The target was a type II toxin-antitoxin system RelE/ParE family toxin.

Target sequence: MTYNIIFSENAKKQFQKLEQNVQKRIIASLERIRIRPESYISKLVGDPGYKYRVGDYRIILDLDNENLYILVIKIGHRKKIYKR

Starting nanobody, numbered sequentially along its chain: EVQLVESGGGLVQAGGSLRLFCAASGFTINRYPMAWLRQAPGKRREWVAYISSNGVSDYADSVRDRFTISRDNAKNTVSLQMNSLKPEDTAIYFCAAFRPRSVFAYMDEENARHWGQGTQVTVSS

Structure prediction before any mutation:
């Protein structure tokens, strides 16, 4: 089973600001987790959703196992994501 | 027949509140990310808020802290509570259900599976 990936509007804006090499790395990483995302992601503490790390970037996402999609909610530099 | 029907729009004074409803028929919303979008006169349709199938929500910066999206899967409805309304919130508000059509997709008009007809919100100063 594989998951399709949907970027929220805020995640789209955040993704489009990244340098192309970072964009490519994030896409490749998301492609890898599509098959078994629960092996790579961790639940957030105190909030709904999950976190996933790609290098210096943190991705906040939601997972729908019934409909097989990953919703990308937020993408940010790991040290800066707290401020947004 | 699959339908999304918006209601609850109307004329309200600046600073006032409205609650919009979106009722689905012909399908269940429990498996869809749902969103509210709006279109002001002469402008393109813009995203307002979304809520995932699991209840995770987010908002456009222009409405953050004033609007609240919620879903009631038992009633097959999505609602939008709009507080502290401003004249710039004047628009037709649309409800949409999303399903990705490709490996990677955005939550935009192209990837909306179902749309409503819209409900008018007019905020006077």
């Amino acid at each position: 089973m594989t998951y399709n990936i949907i970027f929220s509007e805020n995640a789209k804006k955040q993704f489009q600001k990244l340098e192309q090499n970072v964009q490519k790395r994030i896409i490749a990483s998301l492609e890898r987790i599509r098959i078994r995302p629960e092996s790579y992601i961790s639940k957030l503490v105190g909030d709904p959703g999950y976190k996933y790390r790609v290098g210096d970037y943190r991705i906040i996402l939601d997972l729908d196992n019934e409909n097989l999609y990953i919703l990308v909610i937020k993408i940010g530099h790991r040290k800066k994501i707290y401020k947004r | 027949e699959v339908q999304l029907v918006e209601s609850g729009g109307g004329l309200v004074q600046a600073g006032g509140s409205l609650r919009l409803f979106c009722a689905a028929s012909g399908f269940t919303i429990n498996r869809y990310p749902m969103a509210w979008l709006r279109q002001a006169p002469g402008k393109r349709r813009e995203w307002v808020a979304y809520i995932s199938s699991n209840g995770v929500s987010d908002y456009a910066d222009s409405v953050r802290d004033r609007f609240t999206i919620s879903r009631d899967n038992a009633k097959n409805t999505v609602s939008l509570q709009m507080n502290s309304l401003k004249p710039e919130d004047t628009a037709i508000y649309f409800c949409a259900a999303f399903r990705p059509r490709s490996v990677f997709a955005y939550m935009d008009e192209e990837n909306a599976r179902h749309w409503g007809q819209g409900t008018q919100v007019t905020v006077s100063s």

All structures and effects below came from comparing computed models of the interface, and none was measured.

## Mutant 1: Asn30 to Ser

Changing binder Asn30 to Ser in CDR1 left the prediction about level with the starting design. Asn30 had no consistent contact with the target, and the serine only grazed target Asn67, so there was probably little to gain or lose. The starting sequence remained the working design.

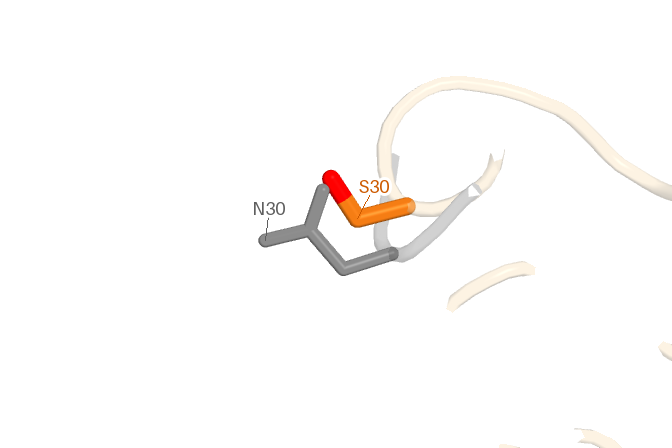
Asn30 to Ser, with the old side chain in gray and the new one in orange; target residues are blue in close-ups, but none lay near enough to draw here. These views use one predicted model apiece and draw its polar contacts as dashes; the text goes by what most predictions agree on, which may be fewer bonds.

## Mutant 2: Ser52 to Lys

With Ser52 to Lys in CDR2, the binder came out far behind in the prediction. Ser52 had formed a hydrogen bond to target Asp62, whereas the mutant could not be placed reliably on the target. Lysine can pair with aspartate, but its long side chain may not have fitted the space that serine occupied. Ser52 was retained.

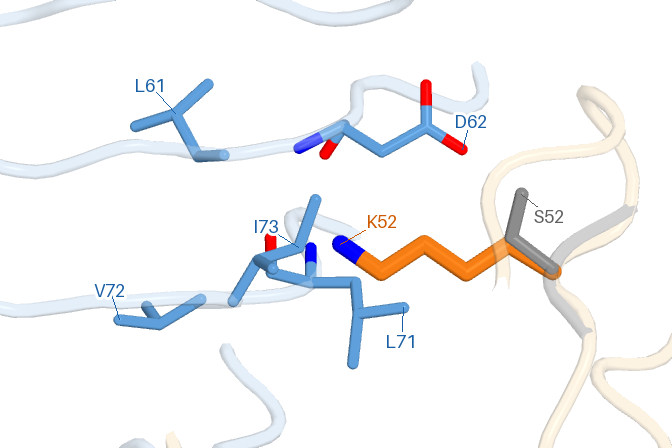
Ser52 to Lys, overlaid on the working design's pose, with target Leu61, Asp62, Leu71, Val72 and Ile73.

## Mutant 3: Ser53 to Lys

The predicted effect of Ser53 to Lys, one position along the binder's CDR2, was neutral. Hydrogen bonds to target Asp64 and Tyr69 gave way to salt bridges with target Asp64 and Glu66, and binder Arg31 stopped resting against target Asn67. The new charge pairs appeared roughly to offset the losses, and the mutation was not kept.

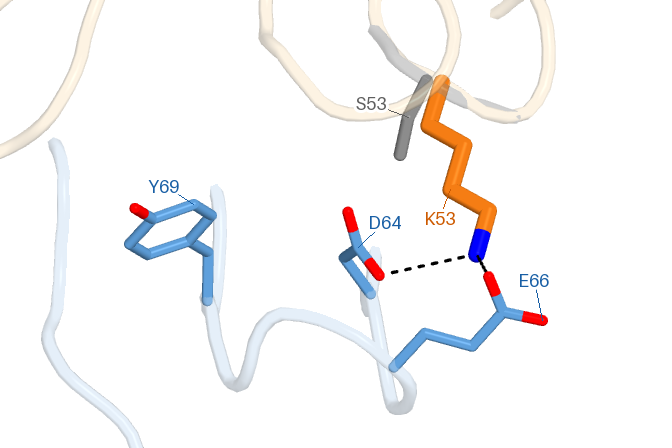
Ser53 to Lys, beside target Asp64, Glu66 and Tyr69.

## Mutant 4: Tyr59 to Phe

Mutating binder Tyr59 to Phe in CDR2 made no appreciable difference to the prediction. Both residues hydrogen-bonded to target Asn10 through the backbone, an interaction that did not involve the tyrosine hydroxyl. The working design kept Tyr59.

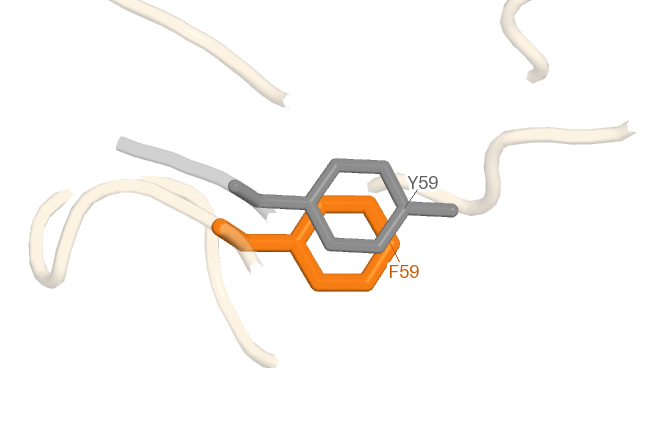
Tyr59 to Phe, with no target residue near enough to draw.

## Mutant 5: Met107 to Lys

Met107 to Lys in the binder's CDR3 had a strongly negative predicted effect. Methionine had lain against target Ile6 and Ser8 while its backbone hydrogen-bonded to that of target Phe7. The mutant gave no dependable model of the complex, so its contacts were unknown. The cost of burying a charge beside Ile6 was a plausible cause, and the mutation was dropped.

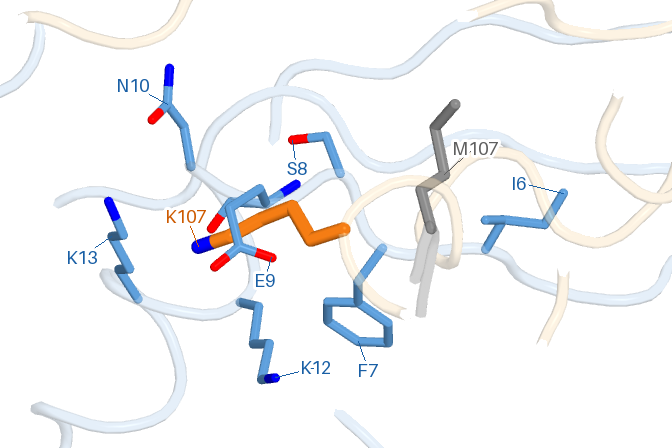
Met107 to Lys, overlaid on the working design's pose, with target residues including Ile6, Phe7, Ser8 and Lys12.

## Mutant 6: Val103 to Pro

The binder carrying Val103 to Pro in CDR3 came out ahead in the prediction. Like valine, proline made a backbone hydrogen bond with target Ile5 and sat against target Arg34, so the contacts did not explain the gain. Proline restricts backbone rotation and may have held the loop in a shape suited to pairing with the target strand. This mutant became the working design.

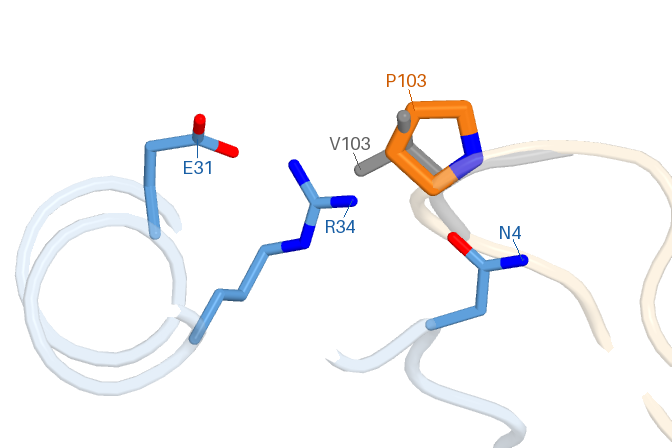
Val103 to Pro, with target Asn4, Glu31 and Arg34.

## Mutant 7: Ala105 to Phe

For binder Ala105 to Phe in CDR3, the predicted effect was negative. The backbone hydrogen bonds to target Ile5 and Phe7 survived, the ring met target Ile6, and binder Asp108 gained a salt bridge to target Lys12. However, binder Asn54 lost its hydrogen bond to target Asp62, and binder Met107 lost contact with target Ser8. Making room for the ring may have shifted the rest of the interface. Ala105 stayed.

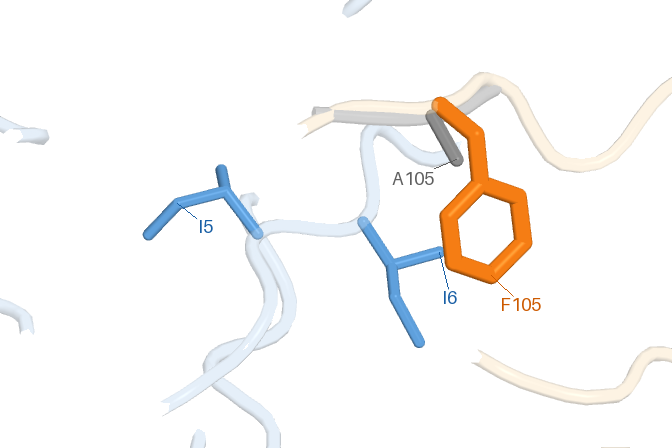
Ala105 to Phe, next to target Ile5 and Ile6.

## Mutant 8: Ser102 to Lys

Ser102 to Lys in the binder's CDR3 had a positive predicted effect. Both residues only brushed target Asn4, and no salt bridge appeared, leaving the improvement unexplained by contacts. Lys102 joined Pro103 in the working design.

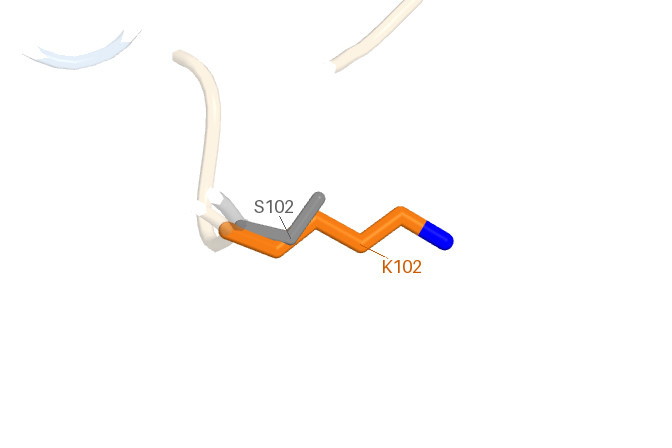
Ser102 to Lys, with no target residue within drawing distance.

## Mutant 9: Pro33 to Ile

Changing Pro33 to Ile in CDR1 put the binder far ahead in the prediction. Proline had touched only Tyr69 on the target, while isoleucine reached both Tyr69 and Leu71. In CDR3, binder Phe98 gained contact with target Ile6, and binder Pro100 with target Tyr69. The branched, nonpolar side chain probably filled out this hydrophobic patch and helped CDR3 settle against it. Ile33 was carried forward.

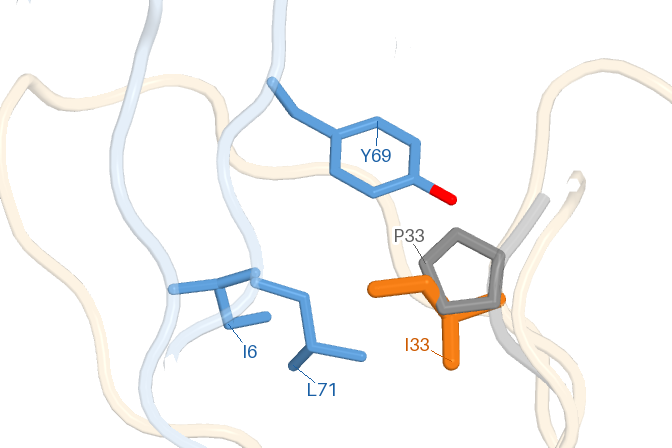
Pro33 to Ile, with target Ile6, Tyr69 and Leu71.

## Mutant 10: Tyr50 to Phe

Binder Tyr50 to Phe in CDR2 came out about even with the working design in the prediction. The ring still lay against target Ser8 and Leu71 and now also reached target Ile73. Neither the missing hydroxyl nor the added contact seemed to matter much, and Tyr50 was retained.

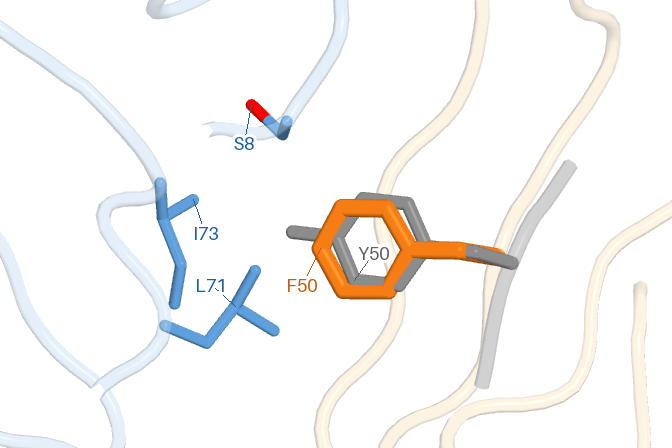
Tyr50 to Phe, with target Ser8, Leu71 and Ile73.

## Mutant 11: Asn30 to Ser

Asn30 to Ser in CDR1, now on a binder carrying Ile33, Lys102 and Pro103, had a neutral predicted effect. Either side chain made only glancing contact with target Asn67, consistent with a position at the rim of the interface. The working design was unchanged.

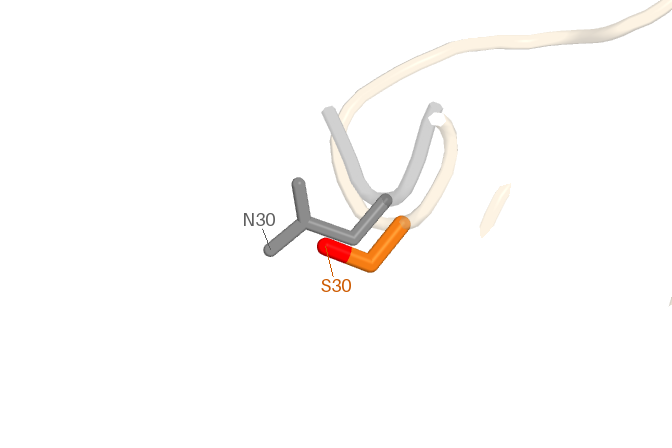
Asn30 to Ser, with no target residue close enough to show.

## Mutant 12: Tyr50 to Trp

The prediction hardly moved when binder Tyr50 was changed to Trp in CDR2. The larger ring kept the contacts with target Ser8 and Leu71 and extended to target Ile73, as phenylalanine had. The site appeared to accept all three aromatic residues about equally. Tyr50 stayed in place.

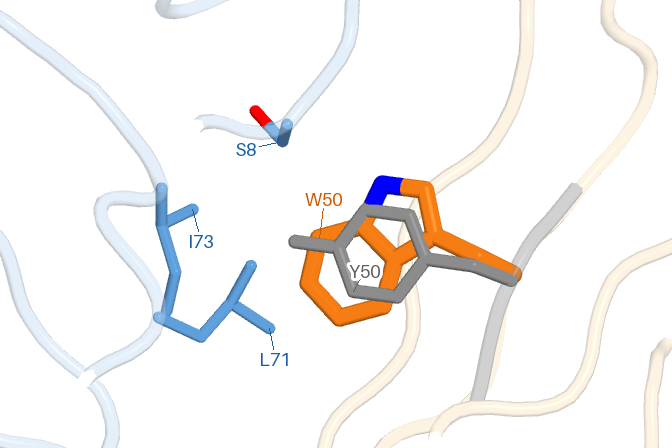
Tyr50 to Trp, beside target Ser8, Leu71 and Ile73.

## Mutant 13: Lys102 to Leu

With Lys102 to Leu in CDR3, the binder was neither ahead nor behind in the prediction. Both residues skimmed target Asn4 and Ile5. Binder Asp108 came close to the likewise negative target Glu9, with no evident net cost. The result suggested that the earlier gain at this position did not require a positive charge. Lys102 was kept.

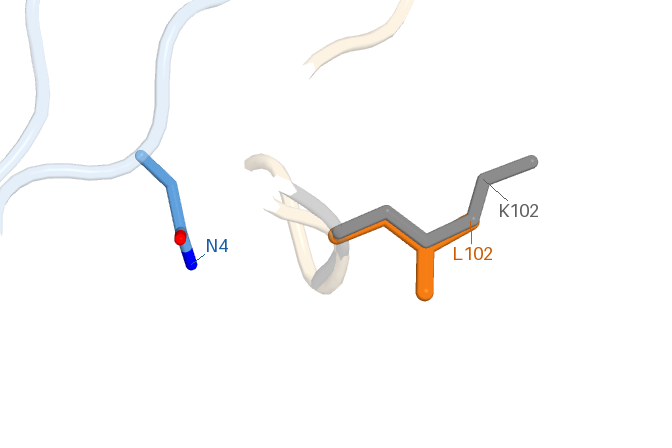
Lys102 to Leu, near target Asn4.

## Mutant 14: Arg31 to Thr

Arg31 to Thr in the binder's CDR1 left the prediction essentially unchanged. Threonine rested against target Asn67 as arginine had, so this contact apparently needed neither a long side chain nor a charge. The mutation was not carried forward.

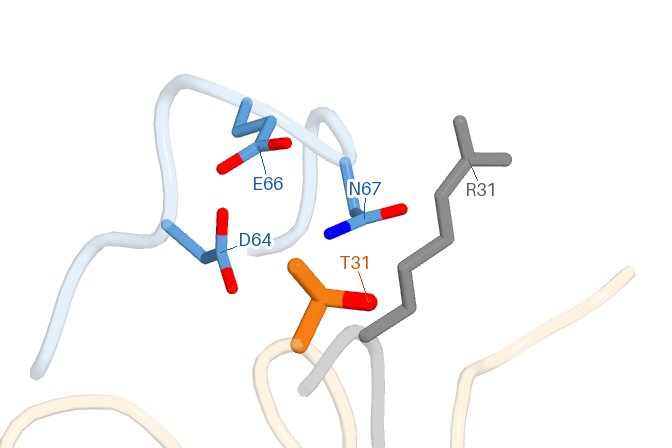
Arg31 to Thr, with target Asp64, Glu66 and Asn67.

## Mutant 15: Ile33 to Tyr

The predicted effect of binder Ile33 to Tyr in CDR1 was strongly negative. Tyrosine still contacted target Tyr69 and Leu71, and binder Arg31 gained a backbone hydrogen bond to that same Tyr69. But binder Ser53 lost both its side-chain and backbone hydrogen bonds to target Tyr69, and binder Met107 came away from target Ser8. The ring was probably too bulky for a space that suited isoleucine, displacing other parts of the binder. Ile33 was retained.

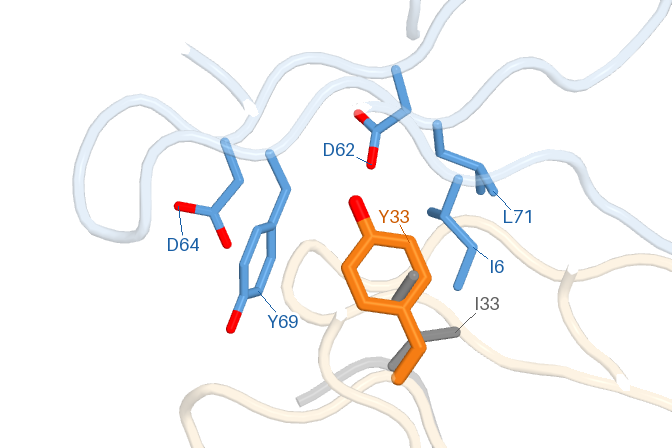
Ile33 to Tyr, with target Ile6, Asp62, Asp64, Tyr69 and Leu71.

## Mutant 16: Lys102 to Tyr

Mutating binder Lys102 to Tyr in CDR3 gave a prediction on a par with the working design. Contact with target Asn4 and Ile5 remained marginal, and binder Asp108 again approached target Glu9. Lysine, leucine and tyrosine fared alike despite their different chemistry, which argued against a specific side-chain interaction here. Lys102 stayed.

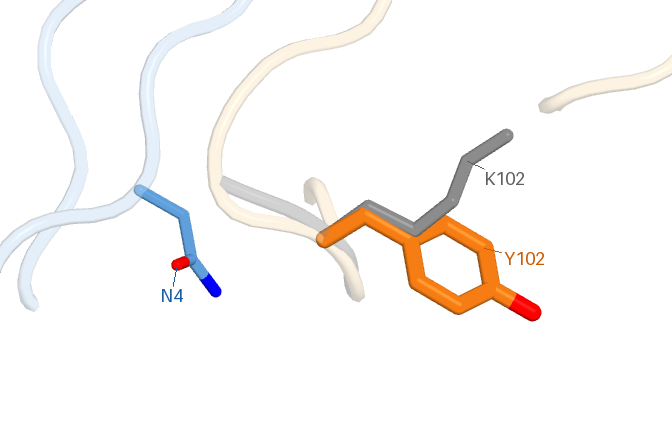
Lys102 to Tyr, near target Asn4.

## Mutant 17: Val56 to Leu

Val56 to Leu in the binder's CDR2 was neutral in the prediction. Leucine kept valine's contacts with target Pro48 and Asp62 and added target Ile73, while binder Phe104 lost contact with target Arg34. These changes may have cancelled, and the working design kept Val56.

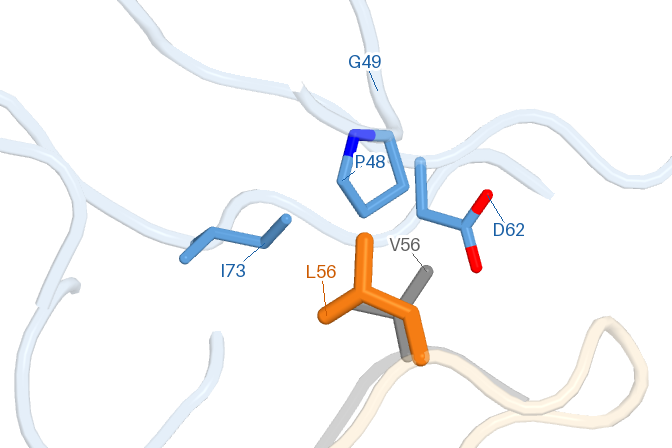
Val56 to Leu, with target Pro48, Gly49, Asp62 and Ile73.

## The final design and what the predictions favored

The best design of the series combined Pro33 to Ile, Ser102 to Lys and Val103 to Pro. It came out far ahead of the start in the prediction, with a confidently modelled interface.

Final sequence: EVQLVESGGGLVQAGGSLRLFCAASGFTINRYIMAWLRQAPGKRREWVAYISSNGVSDYADSVRDRFTISRDNAKNTVSLQMNSLKPEDTAIYFCAAFRPRKPFAYMDEENARHWGQGTQVTVSS

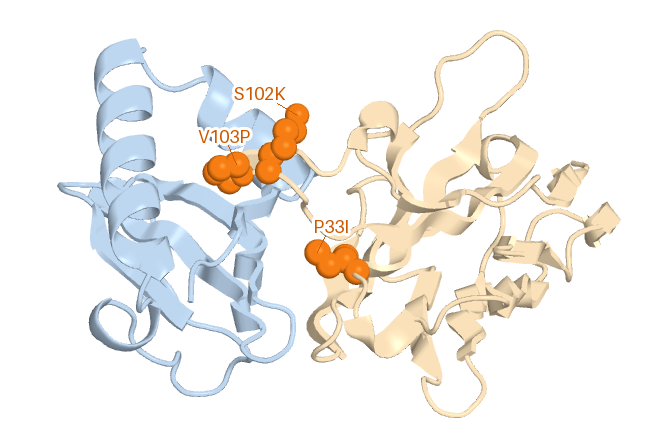
The final complex, with the target in pale blue, the binder in pale orange and the side chains that differ from the start as orange spheres.

The predictions favored a binder whose CDR3 ran along the target's first strand, with binder Pro103, Ala105 and Met107 making backbone hydrogen bonds to target Ile5 and Phe7. Proline was preferred to valine at 103, small alanine to phenylalanine at 105, and nonpolar methionine to lysine at 107. Binder Phe98, Pro100, Phe104 and Tyr106 added packing around this strand, and binder Asp108 paired with target Lys12, though none of these was varied. At binder position 102, lysine did better than serine and was matched by leucine and tyrosine, for reasons the contacts did not reveal.

Against target Tyr69 and Leu71, the predictions favored a medium-sized aliphatic side chain at binder position 33, where isoleucine gave the largest gain, alongside any of the three aromatic residues tried at position 50. Binder Ser52, Ser53 and Asn54 supplied hydrogen bonds to the acidic patch of target Asp62 and Asp64, and lysine was an even trade at 53. Binder positions 30, 31, 56 and 59 tolerated the substitutions tried without benefit. The changes to avoid, by these predictions, were lysine at binder position 52 or 107 and a bulky aromatic ring at 33 or 105.